# A nanobody against ribosomal protein uL29

The target is large ribosomal subunit protein uL29: MDIADIESRSSQELHEILVNLRKEFVNLVFQKKLAQCNNISRFSLIRKSIARILTTLNKRRREEKNA

The starting nanobody, numbered sequentially along its chain, is: QVQLVESGGGLVQAGGSLRLSCAASGYTLLILELGWYRQAPGKERELVAGIRSVRGSTYYADSVKGRFTISRDNAKNTVYLQMNSLKPEDTAVYYCAARTITQRRPGYWGQGTQVTVSS

Every structure and every change in binding described here is a computer prediction, not a laboratory measurement.

## CDR1 and its neighbouring loops

What happens with L30N/I101M, one mutation in CDR1 and one in CDR3? The variant ranks worse than the parent sequence, the best design so far. In the parent, the binder's Leu30 rests on target Asn20, and its Ile101 on target Met1 and Leu21. The variant cannot be placed reliably on the target. A polar amide at 30 or a more flexible chain at 101 could loosen the packing, but the two effects cannot be separated.

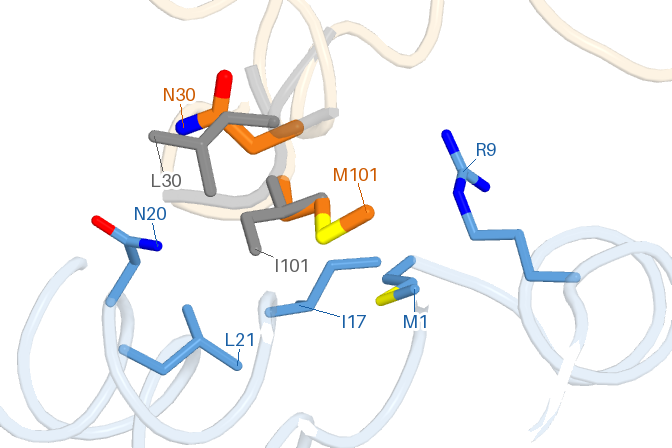
L30N/I101M, with old side chains in gray, new ones in orange, and target residues including Met1, Asn20 and Leu21 in blue. In every panel, a dashed line is a polar contact in that particular model; the text counts only contacts that most of the models share.

How does I31D in CDR1 fare alone? It scores below the parent. Ile31 hydrogen-bonds to target Arg9 through its backbone, which aspartate could also do, yet no dependable binding mode emerges. Perhaps the isoleucine side chain helps shape the loop that presents this backbone.

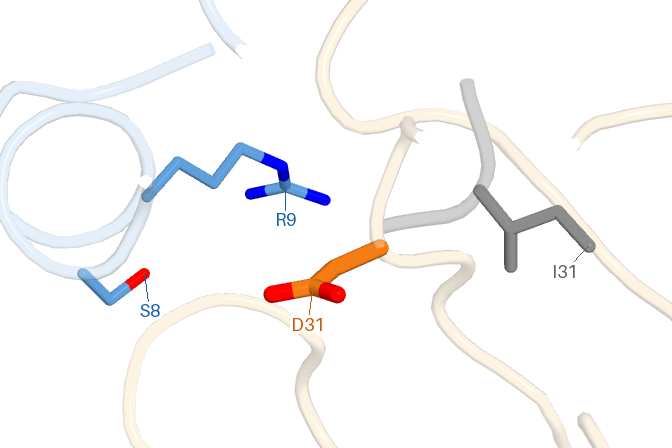
I31D laid onto the parent's pose, beside target Ser8 and Arg9.

What about L29K/L32V, both in CDR1? The pair ranks worse. The binder's Leu29 lies against target Glu13, Glu16 and Ile17, and its Leu32 against target Met1 and Asp5. The variant's placement is uncertain. Lysine may fit the first patch poorly, or the shorter valine may fail to reach the second.

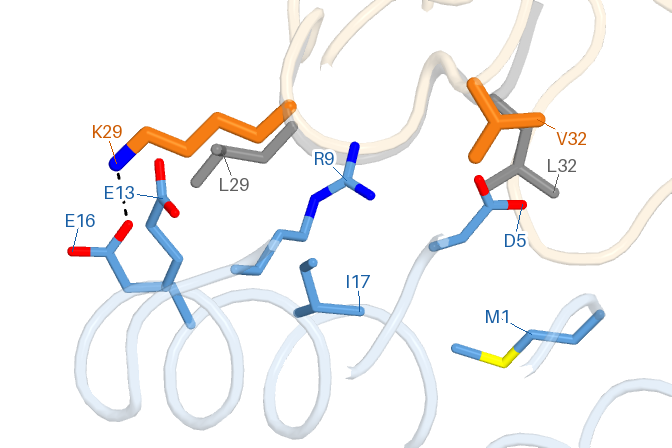
L29K/L32V with target Met1, Asp5, Glu13, Glu16 and Ile17.

Where does L29R land by itself? Below the parent, and without a trustworthy pose. A positive charge beside target Glu13 and Glu16 looks attractive, but glutamates also have nonpolar stems. Together with target Ile17, these probably form a surface that suits leucine.

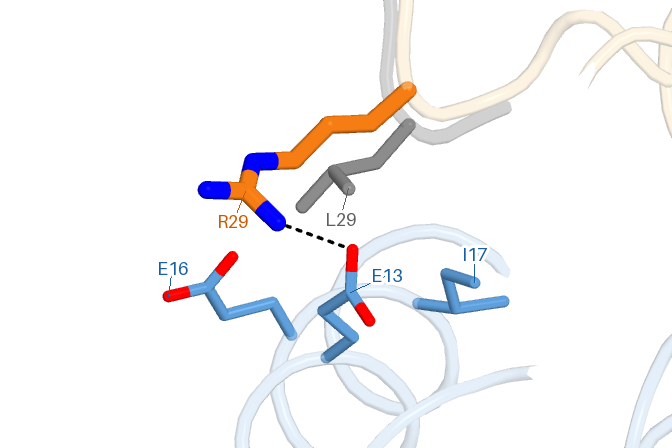
L29R beside target Glu13, Glu16 and Ile17.

And if two CDR3 mutations join it, giving L29R/Q103S/R104D? This variant also scores below the parent. The binder's Gln103 only grazes target Leu45, and its Arg104 brushes target Ser41 and Leu45. No new contacts can be read with confidence. Since L29R is unfavorable alone, we learn little about the other two mutations.

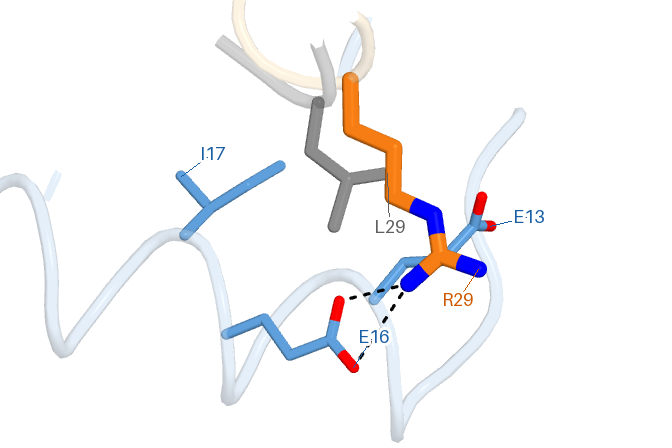
The L29R site of the triple variant, with target Glu13, Glu16 and Ile17.

What does I31R do in CDR1? It ranks worse. The parent's backbone bond to target Arg9 gives way to an ill-defined complex. Repulsion from that arginine is conceivable, but aspartate also loses here, so the removal of isoleucine's branched, nonpolar side chain better explains both results.

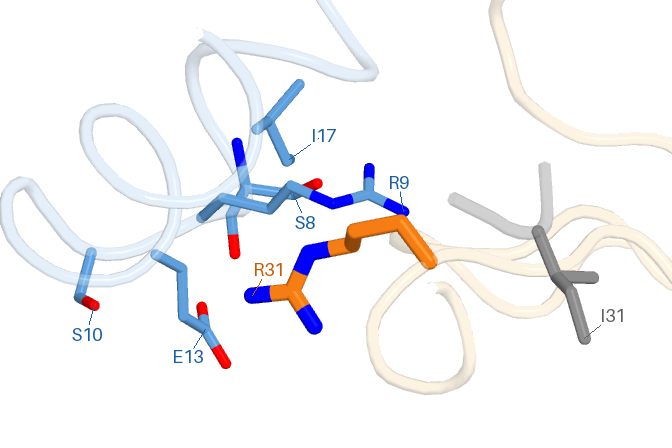
I31R laid onto the parent's pose, near target Ser8, Arg9, Glu13 and Ile17.

How do the CDR1 and CDR3 mutations L30V/I101F compare? They rank about level with the parent, which is retained. The binder adopts a different pose. Its Val30 keeps the contact with target Asn20, adds Leu21 and makes a backbone hydrogen bond with Glu24. Its Phe101 still touches target Met1 and Leu21, reaches Leu45, Ile46 and Ser49, and bonds backbone to backbone with Met1. This nonpolar pair seems tolerated, though its wider contacts bring no predicted gain.

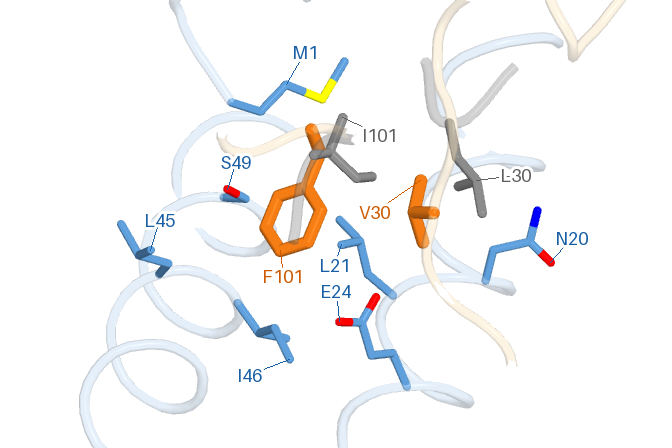
L30V/I101F among target Met1, Asn20, Leu21, Glu24, Leu45 and Ile46.

What follows from L29H/L30Q/R52H, spanning CDR1 and CDR2? The variant ranks worse and finds no settled position. Two leucines that lie along the target helix from Glu13 to Asn20 become polar. Meanwhile Arg52, which forms a salt bridge with target Asp5, becomes a shorter, mostly neutral histidine. Any of these changes could be responsible.

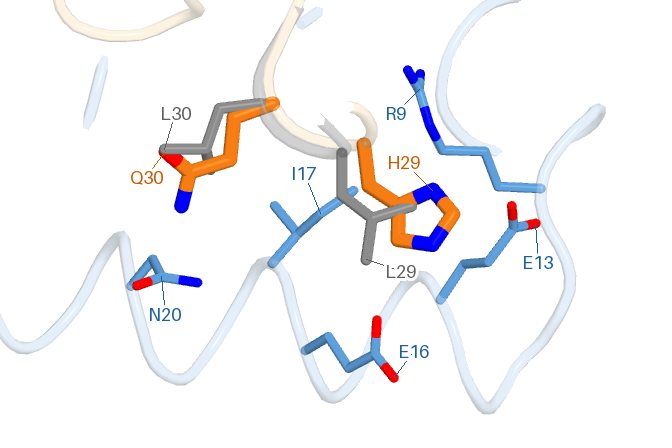
L29H/L30Q with target Glu13, Glu16, Ile17 and Asn20.

Suppose CDR1 takes Y27L/L29Q/L32D: what then? It scores below the parent, with its docking unresolved. The mutations replace the ring that meets target Asn20, the leucine on target Ile17 and the leucine on target Met1 and Asp5. An aspartate at 32 might be repelled by target Asp5, although this variant does not isolate that effect.

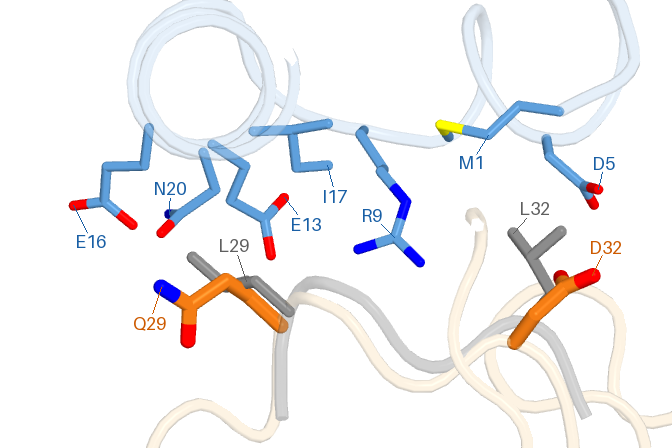
L29Q/L32D with target Met1, Asp5, Glu13, Glu16 and Ile17.

## CDR2 and the middle of CDR3

What comes of L30N/V54T/R55W, which changes CDR1 and CDR2? The result ranks worse, and no clear pose is predicted. In the parent, Val54 touches target Ser8, while Arg55 forms salt bridges with target Asp2 and Asp5 and leans on Ala4. Tryptophan cannot supply that charge, but L30N, which alters the contact with target Asn20, has already appeared in a losing variant.

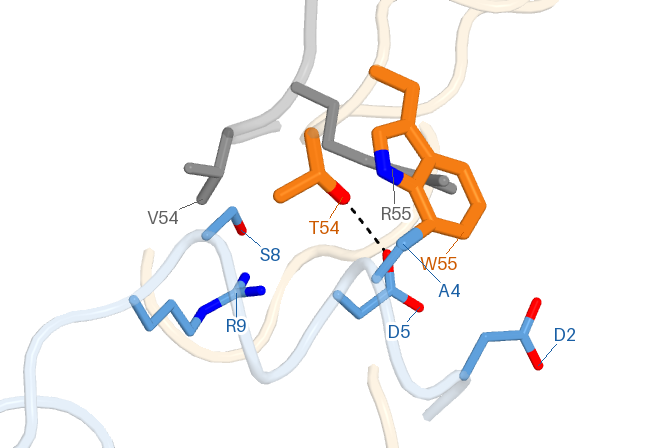
V54T/R55W near target Asp2, Ala4, Asp5 and Ser8.

How does R55K/T102I, in CDR2 and CDR3, turn out? It scores below the parent and lacks a convincing placement. Lysine keeps the charge at 55 but changes its reach. The binder's Thr102 sits against target Glu24 and Ile46 and has a backbone hydrogen bond with Arg42, and a larger side chain with no hydroxyl may be awkward there.

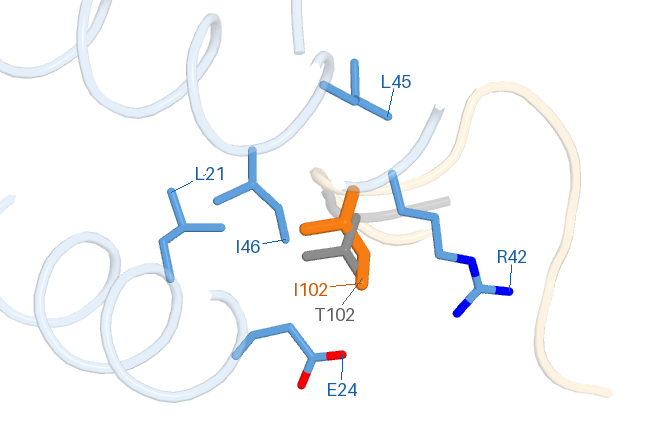
T102I with target Glu24, Arg42 and Ile46.

What of L34M/S53R/T102S, with one mutation in each CDR? It ranks better and becomes the parent sequence. Ser102 stays against target Ile46 and now hydrogen-bonds to Glu24, giving up the backbone bond with Arg42. Binder position 34 has no lasting target contact before or after. Arg53 approaches the like-charged target Arg9, where serine made no steady contact, and binder Arg55 loses its packing against target Ala4. The new hydrogen bond is a plausible source of the gain, but three mutations arrive together.

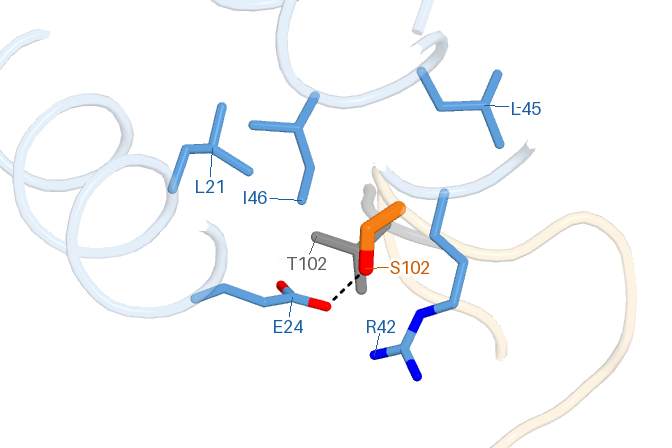
T102S with target Glu24, Arg42 and Ile46.

On this new parent, what does I101L do in CDR3? It ranks far worse. Ile101 nestles against target Met1 and Leu21, whereas the leucine variant cannot be positioned with any assurance. The two side chains are isomers that branch at different carbons, so shape appears to matter here as well as hydrophobicity.

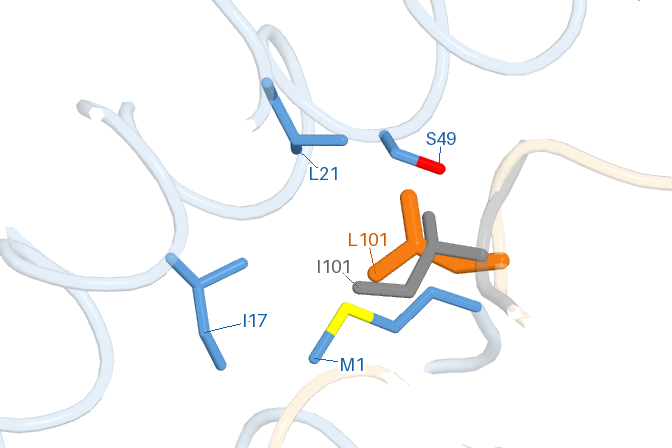
I101L beside target Met1, Ile17, Leu21 and Ser49.

Where does L29K/S102I, in CDR1 and CDR3, stand? Far below the parent, with no reliable complex. Leu29 by now has a backbone hydrogen bond to target Arg9 as well as its packing against Glu13, Glu16 and Ile17. Isoleucine at 102 has no hydroxyl to offer target Glu24. Either mutation could be costly.

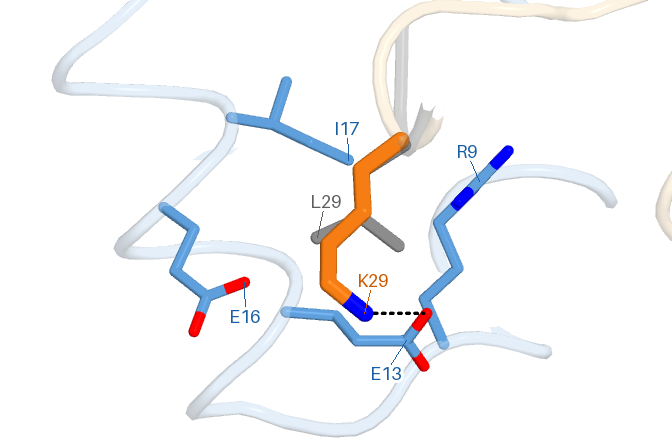
L29K with target Arg9, Glu13, Glu16 and Ile17.

## The rim and the core across all three loops

What is the effect of Y27S, early in CDR1? The variant scores above the parent and is carried forward. Tyr27 lies against target Asn20, while Ser27 makes no persistent contact with the target. The contacts do not explain this gain, though the ring is evidently dispensable in the prediction.

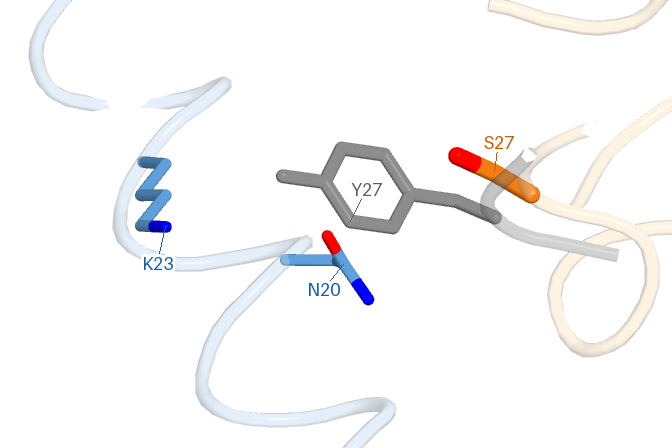
Y27S near target Asn20 and Lys23.

What happens when S102T restores the starting residue in CDR3? It ranks far worse, so serine stays. Threonine regains the backbone bond with target Arg42 and still touches Ile46, but merely rests against Glu24 instead of hydrogen-bonding to it. Binder Val54 also loses its contact with target Ser8. This single mutation isolates the value of Ser102 in the current parent. Threonine's extra methyl group may keep its hydroxyl from facing the glutamate.

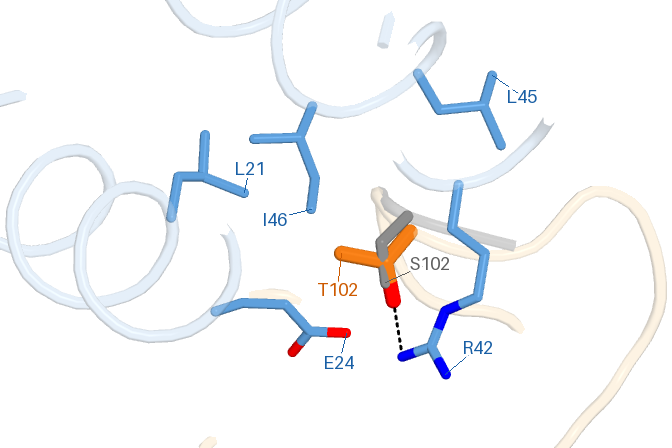
S102T with target Glu24, Arg42 and Ile46.

How does L30F/R55M, in CDR1 and CDR2, perform? It scores far below the parent, and the binder sits differently. Residue 30 moves from target Ile17 and Asn20 to Leu21, Glu24 and Ile46. Residue 55, previously just skimming target Ala4, now meets Gln12 and Glu13. The bulky ring may encourage a less favorable arrangement, but methionine could contribute too.

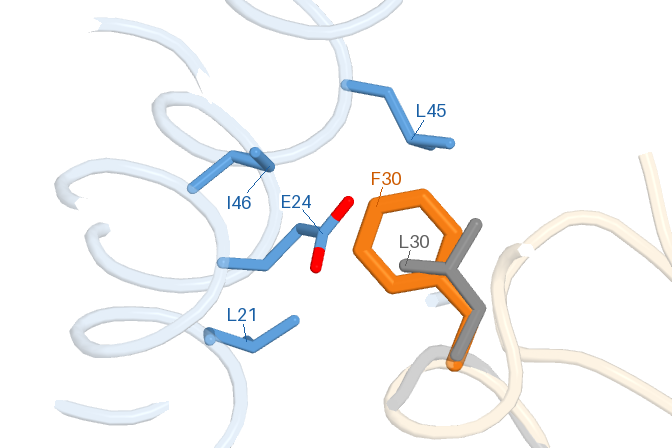
L30F with the old binder laid onto the new pose, beside target Leu21, Glu24, Leu45 and Ile46.

And what does V54A/S57R do in CDR2? It ranks better and becomes the parent sequence. Val54 touches target Asp5 and Ser8, whereas Ala54 touches target Ala4 and Asp5. Binder Ile31 also regains its backbone bond to target Arg9. Neither serine nor arginine at 57 holds a steady contact. The smaller alanine may let the loop settle, or the added positive charge may suit the target's acidic N-terminus from a distance.

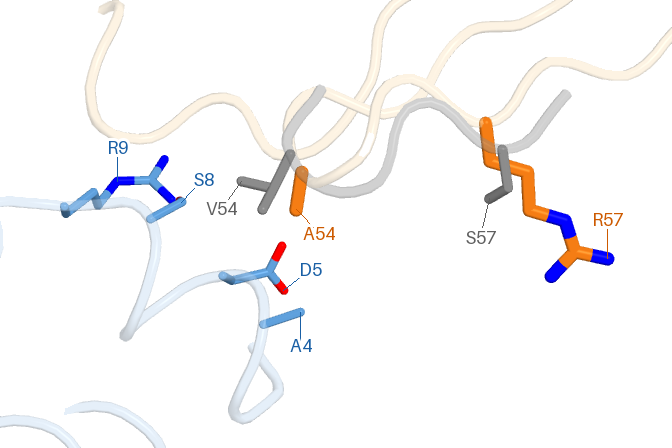
V54A/S57R with target Ala4, Asp5, Ser8 and Arg9.

## The whole interface

The best design carries Y27S/L34M/S53R/V54A/S57R/T102S. It ranks far better than the start, and its interface is predicted with moderate confidence.

Its sequence is: QVQLVESGGGLVQAGGSLRLSCAASGSTLLILEMGWYRQAPGKERELVAGIRRARGRTYYADSVKGRFTISRDNAKNTVYLQMNSLKPEDTAVYYCAARTISQRRPGYWGQGTQVTVSS

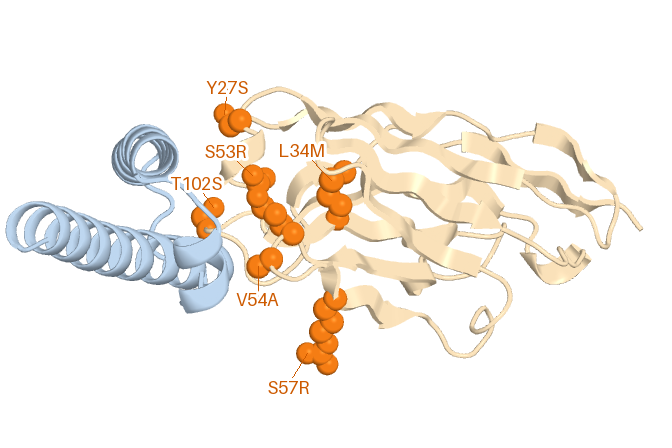
The final complex, with the target in pale blue, the binder in pale orange and side chains that differ from the start as orange spheres.

So what does this target want from a binder? In CDR1, the predictions favor a nonpolar stretch: Leu29 against target Glu13, Glu16 and Ile17, Leu30 against target Ile17 and Asn20, and Leu32 against target Met1 and Asp5. The backbones of binder Leu29 and Ile31 hold target Arg9. Single mutations support the choices at 29 and 31, while the evidence at 30 and 32 comes only from combinations.

In CDR3, they favor isoleucine at 101 against target Met1 and Leu21, and a small serine at 102 that hydrogen-bonds to target Glu24. Binder Arg104 adds a hydrogen bond to target Ser41 and packing against Leu45. In CDR2, Ala54 and Arg55 meet target Ala4, and Arg53 lies against target Arg9 despite their shared charge. The starting salt bridges of binder Arg52 and Arg55 are absent from the final interface. At binder position 27, serine is preferred to tyrosine.

The predictions argue against charged side chains at binder positions 29 and 31, even with an opposite charge nearby, and against leucine at 101 or threonine at 102, however conservative those swaps look. Isoleucine at 102 appears only in losing variants, and phenylalanine at 30 or 101 only in variants that shift the pose without improving predicted binding.